# Reading a nanobody interface on a HIT domain-containing protein

The surface that this nanobody covered on its target, a HIT domain-containing protein, combined strands and loops. The strands supplied hydrophobic side chains beside a few charged ones. Around them lay a loop carrying aspartates and a phenylalanine, and another bearing leucine, proline and histidine.

Target sequence: MCLSERSDSDAFGIRIYSSKNVDAVLQRADIQRGYTLVIWRGRHVNEPFELTDAEYSEYWRDVLKVAKTLAGYYRPLKMNYETLGNSLPHLHTHLVPRYVEDPAPGRPFPLLPQSGSEPKISDDQLQADANALQQAFRELQ

Starting nanobody: QVQLVESGGGLVQVGGSLRLSCVVSGSPKGILGVGWYRQAPGKRREMVADIFALDFTHYAGSVKGRFTISRDNAKKTSYLQMNNVKPEDTGVYYCRLAGQGDYWGQGTQVTVSS

Every structure was modeled, and every verdict on binding is a prediction from the modeled interface, not a measurement. Numbering is sequential along each chain rather than by an antibody scheme.

In the starting model, the binder's CDR2 loop placed F52 against target L37, I39, L88, H90 and H92, and L54 against target D8, S9, D10, R15 and V25. Its framework residues Y37 and M47 met target P89, while CDR1 and CDR3 added further contacts. Each step made one or two replacements in the best design so far, called the reference.

## Step 1: I31->P and D55->G

Taken together, I31->P and D55->G appeared to strongly disfavor predicted binding. Binder I31 in CDR1 had rested on target F12, and binder D55 in CDR2 had sat near the like charge of target D10. The variant could not be placed reliably. Proline restricts a backbone and glycine loosens it, so either may have disturbed its loop. Neither was kept.

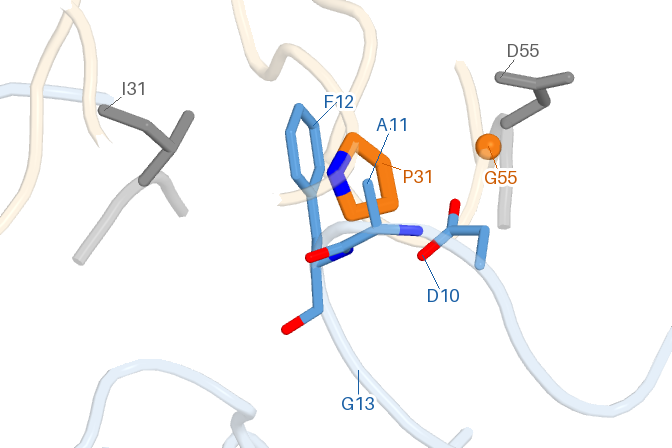
I31->P and D55->G laid onto the earlier pose near target D10, F12 and G13, with old side chains gray, new ones orange and target residues blue. Each close-up shows one of several predicted models, with close polar atoms joined by dashes; the text follows the consensus of the predictions, so the two can differ.

## Step 2: L54->H

Carrying L54->H, the binder formed a much weaker predicted interaction than the reference. The CDR2 leucine had fitted among target D8, S9, D10, R15 and V25, with a backbone hydrogen bond to D10. Histidine gave no dependable pose and was dropped. Its flat, polar ring may have been a poor match for target V25 and the carbon stretch of R15.

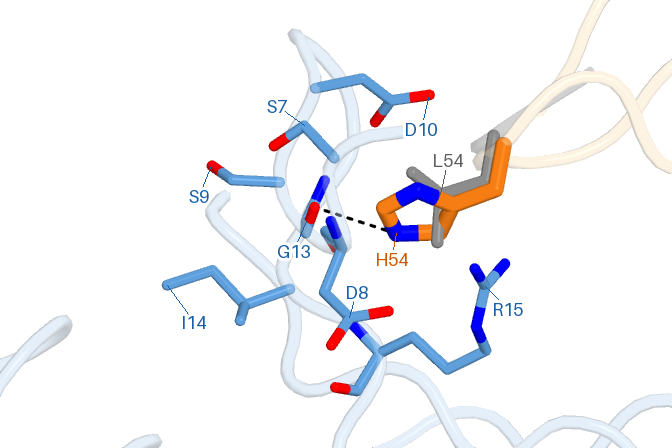
L54->H beside target D8, S9, D10 and R15.

## Step 3: T57->V and R96->N

The variant with T57->V and R96->N was predicted to lower affinity sharply. Binder T57 in CDR2 had made no lasting contact, whereas R96 in CDR3 had hydrogen-bonded to the backbone of target N86 and S87. Asparagine may have been too short to do that job, but the pose was uncertain and the two replacements were not separated. The reference stood.

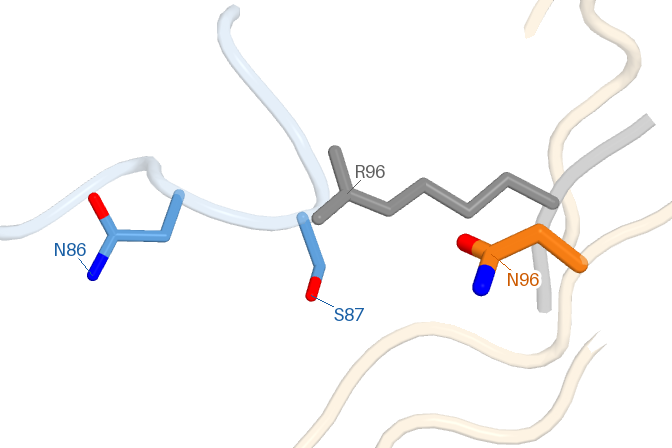
R96->N with target N86 and S87.

## Step 4: D55->R and D102->E

Far weaker binding was computed for D55->R with D102->E. Binder D55 had lain near the acidic target D10, and D102 in CDR3 had only grazed target S87. Reversing a like charge can create an attraction, yet no trustworthy pose emerged, and the old contacts did not explain the loss. The pair was discarded.

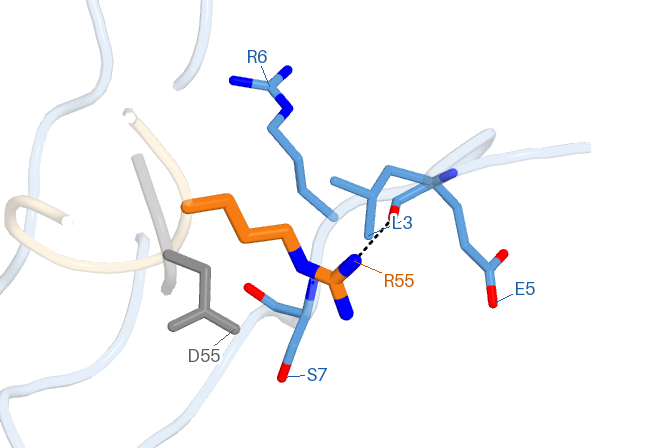
D55->R with target L3, E5, R6 and S7.

## Step 5: Y103->Q

Taken on its own, Y103->Q appeared to strongly favor predicted binding, and the variant became the reference. Neither side chain at this CDR3 position touched the target steadily, but contacts shifted elsewhere. Binder Y37 gained a hydrogen bond to the backbone of target N86, binder D50 met target P89, and binder L32 reached target Q27.

Meanwhile, binder R96 lost its hydrogen bond to target S87, binder A98 its contact with that serine, and binder Q100 its contact with target L112. The effect was probably indirect, perhaps a change in how CDR3 settled.

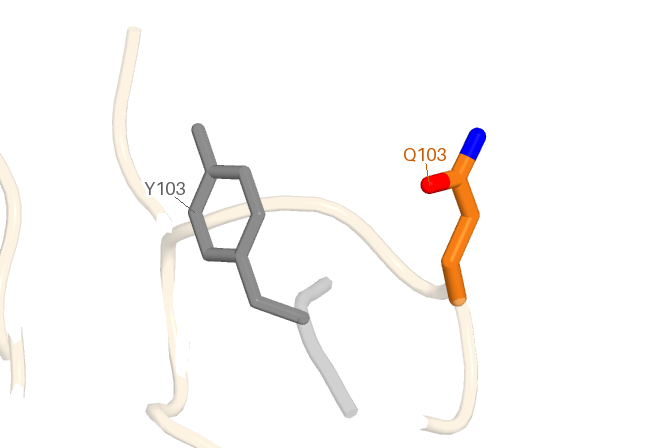
Y103->Q with the old binder laid onto the new pose and no target residue close enough to draw.

## Step 6: L32->A and F56->L

With L32->A and F56->L, the binder's modeled interaction was stronger than that of the reference, and both were carried forward. In CDR1, L32 had leaned on target Q27 and Y35, whereas alanine met target F12. Binder N73 also reached F12, while binder I31 left it.

In CDR2, F56 had touched target D23 and I39, and leucine kept only D23. Binder L54 gained contact with target V25, and binder H58 lost contact with target H44. Smaller side chains may have let the loops seat better, though neither replacement could be credited alone.

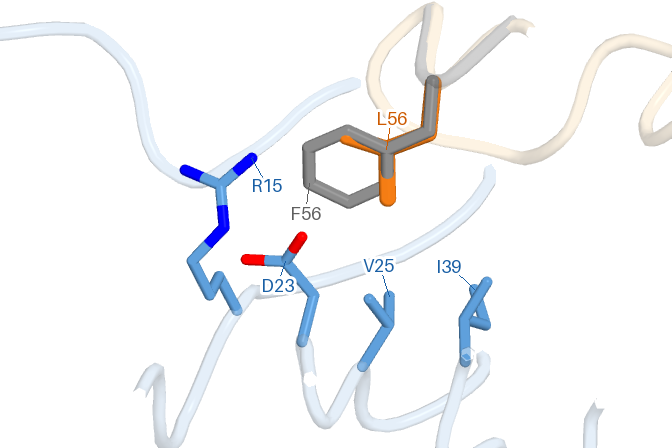
F56->L among target R15, D23, V25 and I39.

## Step 7: K29->M

Variant K29->M was predicted to roughly preserve affinity. The CDR1 lysine had only brushed target F12 and A29, while methionine lay against target A29 and P113. This added nonpolar contact brought no clear benefit, so the reference kept lysine.

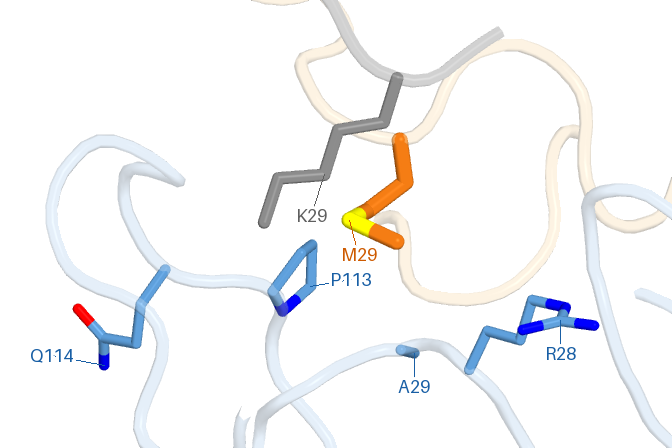
K29->M near target R28, A29, P113 and Q114.

## Step 8: H58->T

For H58->T, the computed binding was weaker. Binder H58 in CDR2 had both touched and hydrogen-bonded to target H90, and threonine kept the contact without the bond. Binder Y37 also lost its bond to target N86, and binder D50 and F52 lost contact with target P89 and L37, respectively. Histidine, which was retained, may have helped align this wider patch.

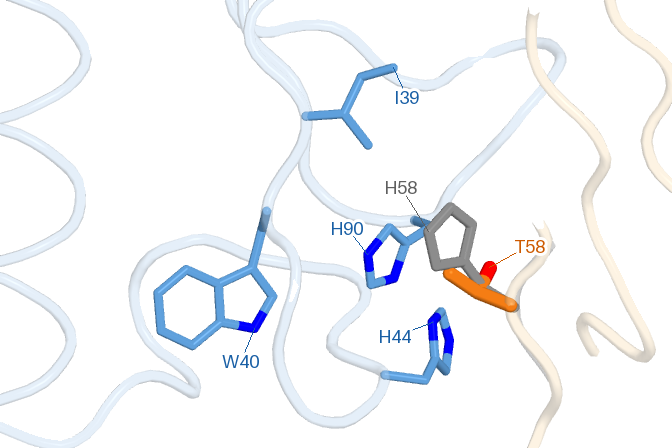
H58->T near target I39, W40, H44 and H90.

## Step 9: A53->D and L54->D

As a pair, A53->D and L54->D appeared to disfavor modeled binding heavily. Binder A53 had rested on target F12, with L54 beside target D8, D10 and V25. The variant had no reliable pose and was set aside. Two new negative charges in CDR2 plausibly repelled the acidic target loop while also removing nonpolar contact.

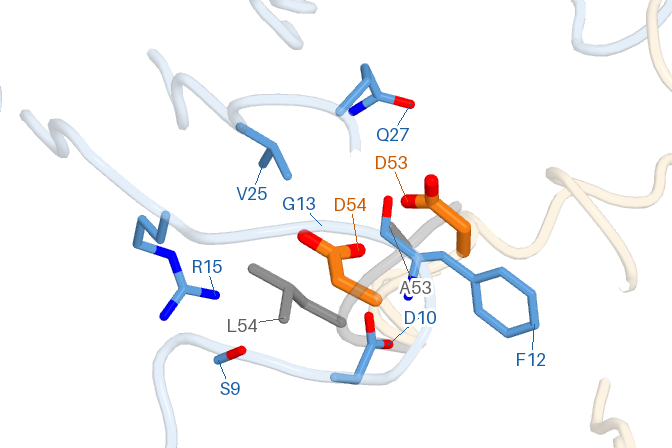
A53->D and L54->D laid onto the earlier pose near target D10, F12, R15 and V25.

## Step 10: A98->V

Carrying A98->V, the binder was predicted to hold the target more weakly than the reference did. Both side chains at this CDR3 position touched target L88, so the contacts alone did not explain the difference. Valine's branch may have crowded a tight space. Alanine stayed.

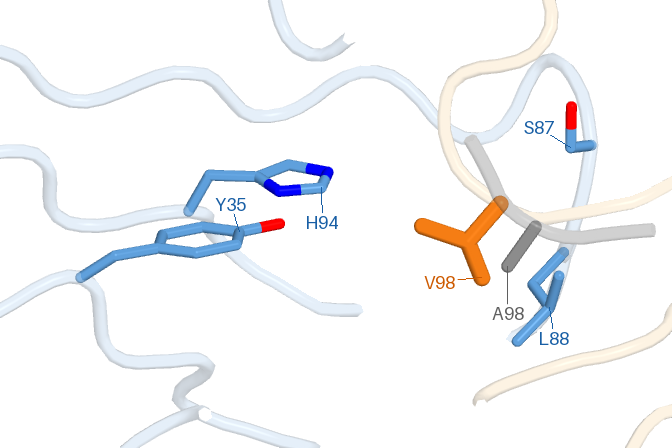
A98->V near target Y35, S87, L88 and H94.

## Step 11: L54->Y and L56->F

The combination of L54->Y and L56->F was predicted to be strongly affinity-lowering and was not kept. Tyrosine retained the contacts of binder L54 and added hydrogen bonds to the backbone of target D8, S9 and R15. Binder position 56 still touched target D23.

Elsewhere, binder K29 reached target D30 and I121 and formed a salt bridge with D123, but binder A32 and N73 both left target F12. The larger rings may have shifted the binder at a cost that the new bonds did not repay.

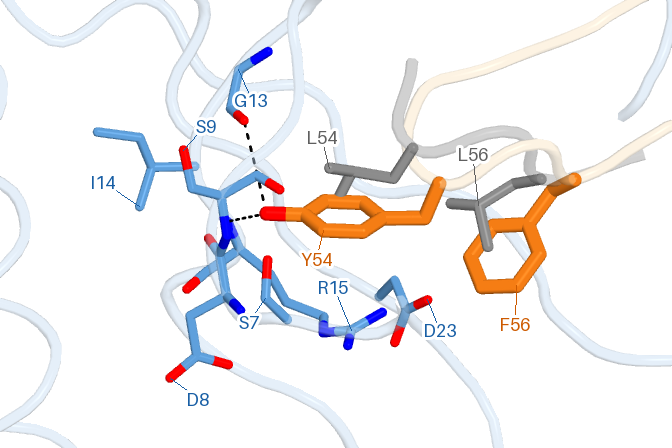
L54->Y and L56->F near target D8, S9, R15 and D23.

## Step 12: H58->D

Much weaker binding was computed for H58->D, leaving the reference unchanged. Histidine had engaged target H90, whereas aspartate touched and hydrogen-bonded to both target H44 and H90. As with threonine, however, binder F52 lost contact with target L37. That slip, or the cost of stripping water from a carboxylate, may have outweighed the added bonding.

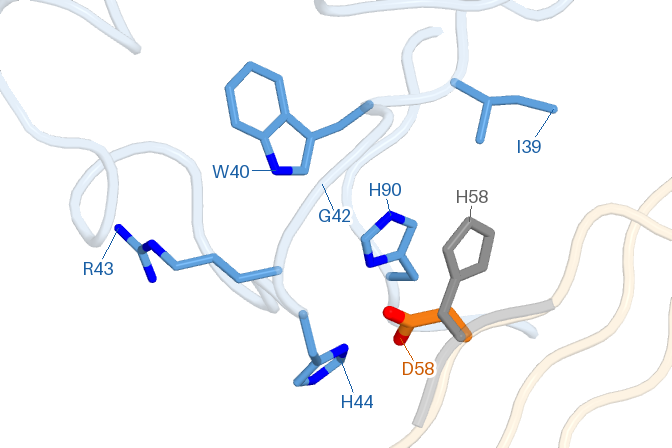
H58->D near target I39, R43, H44 and H90.

## Step 13: L54->I

By itself, L54->I appeared binding-neutral in the prediction. Isoleucine gave up target D8 but kept S9, D10, R15 and V25, along with the backbone hydrogen bond to D10. Set beside the histidine result, this suggested that the site suited a branched aliphatic side chain. Leucine remained in the reference.

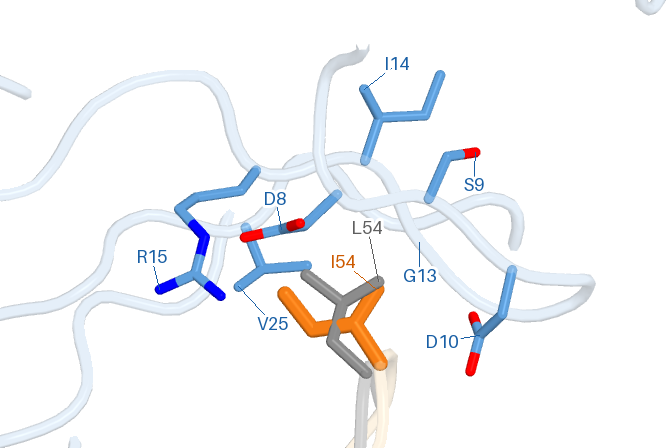
L54->I among target D8, S9, D10, R15 and V25.

## Step 14: G35->I and F52->S

With G35->I and F52->S, the predicted interaction fell far below that of the reference, and no dependable pose remained. Binder F52 had covered target L37, I39, L88, H90 and H92, a patch that serine is too small to fill. Binder G35 in CDR1 had just skimmed target S87 and L88, where isoleucine may have lacked room. Either replacement could have caused the loss, and both were dropped.

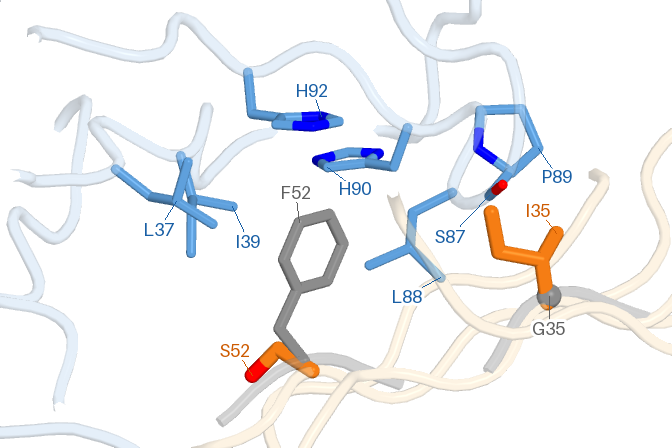
G35->I and F52->S laid onto the earlier pose near target L37, I39, S87, L88, H90 and H92.

## Step 15: H58->L and R96->Y

The variant bearing H58->L and R96->Y was predicted to lose a great deal of affinity and was rejected. Binder H58 had hydrogen-bonded to target H90, which a leucine side chain cannot do. Binder R96 had lain along target S87, where a rigid ring might fit poorly. Without a reliable pose, both explanations remained tentative.

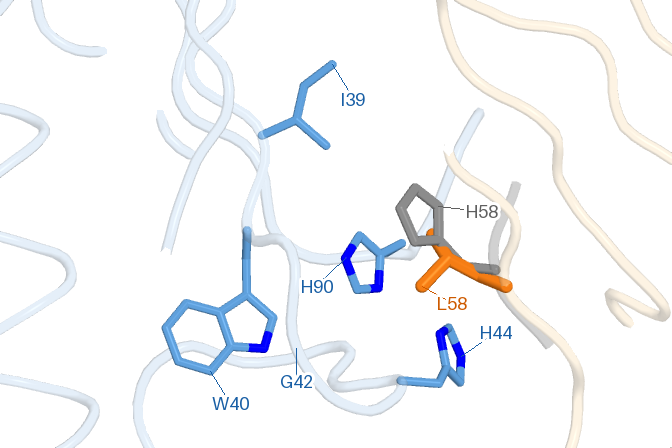
H58->L near target I39, W40, H44 and H90.

## Step 16: L56->E

The calculation for L56->E gave weaker binding. Binder L56 had rested against target D23. Glutamate formed salt bridges with target R6 and R15, but also held its negative charge close to D23. Repulsion and the cost of partly burying a charge probably exceeded the attraction, and leucine was retained.

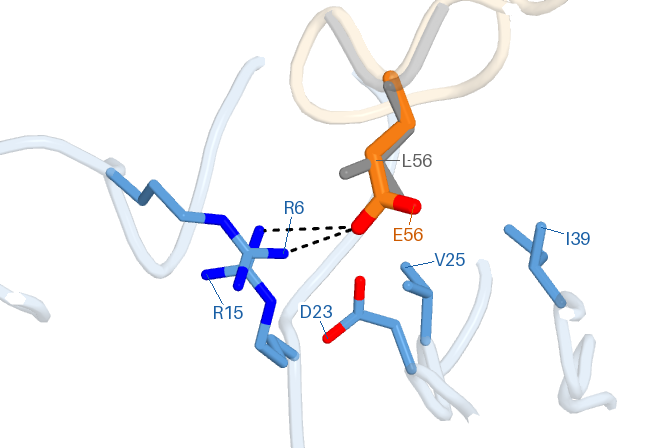
L56->E near target R6, R15 and D23.

## Step 17: L54->Y and L56->T

Together, L54->Y and L56->T appeared to greatly disfavor predicted binding, and neither was adopted. Tyrosine kept leucine's contacts, reached target I14 and hydrogen-bonded to the backbone of target D8, G13 and R15. Threonine replaced packing against target D23 with a hydrogen bond, and binder A53 met target V25.

However, binder A32 left target F12, binder Y37 lost its bond to target N86, and binder D50 left target P89. Both Y54 variants thus gave up contact with F12, hinting that the ring displaced the binder, although tyrosine was never tested alone.

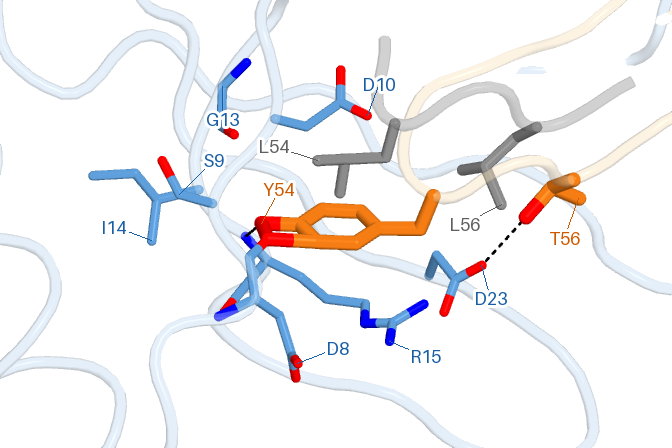
L54->Y and L56->T near target D8, G13, I14, R15 and D23.

## Step 18: D55->N and A98->G

Carrying D55->N and A98->G, the binder roughly matched the reference in predicted binding. Binder position 55 only grazed target D10, charged or not. Binder A98 had pressed against target L88, whereas glycine lightly touched S87 and L88. Both replacements may have been harmless, or their effects may have canceled. The reference stood.

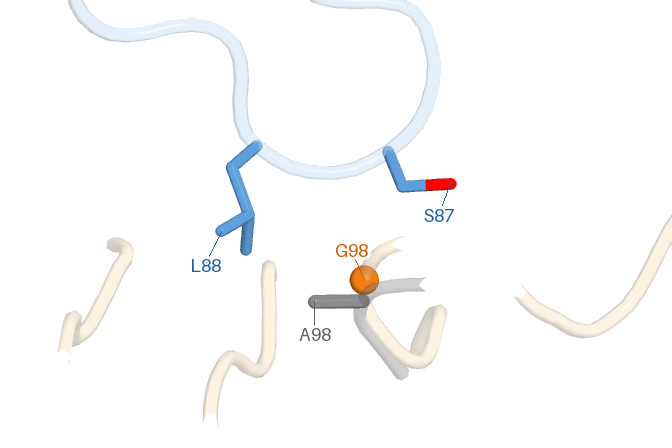
A98->G beside target S87 and L88.

## The resulting design

The best design came from step 6 and carried L32->A, F56->L and Y103->Q. It was predicted to bind far better than the starting nanobody, with a confidently modeled interface.

Final nanobody: QVQLVESGGGLVQVGGSLRLSCVVSGSPKGIAGVGWYRQAPGKRREMVADIFALDLTHYAGSVKGRFTISRDNAKKTSYLQMNNVKPEDTGVYYCRLAGQGDQWGQGTQVTVSS

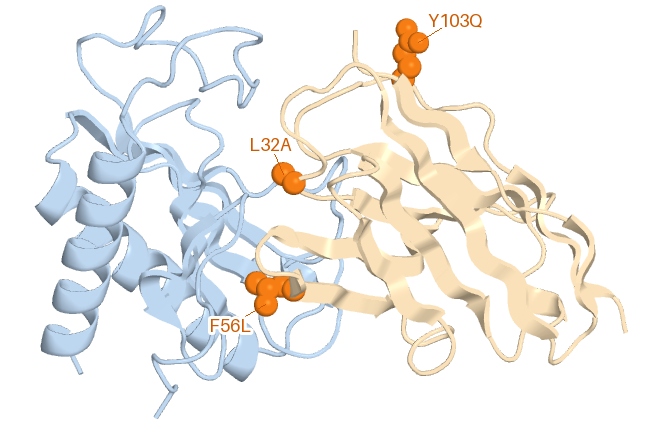
The whole final complex, with the target pale blue, the binder pale orange and the side chains that differ from the start as orange spheres.

## What this target wants from a binder

The predictions favored an interface built around CDR2. Binder position 54 suited leucine or isoleucine against target R15 and V25, and position 58 suited histidine bonded to target H90. The aromatic binder F52 covered target L37, I39 and L88, although its contribution was never isolated. Untested framework contacts surrounded this core, including binder Y37 and M47 on target P89 and a salt bridge from binder R71 to target D10.

The models also preferred alanine at binder position 32 paired with leucine at 56, and alanine over valine at 98. Glutamine at 103 helped greatly without steady target contact. Binder R96 seemed worth keeping, though it was changed only in pairs.

The predictions argued against histidine at binder position 54 and, from paired replacements, tyrosine or aspartate there. They also disfavored glutamate at 56 and threonine or aspartate at 58. Extra hydrogen bonds and salt bridges repeatedly accompanied weaker predicted binding, so the favored course was to preserve the fit against target F12, L37 and the loop from N86 to H90.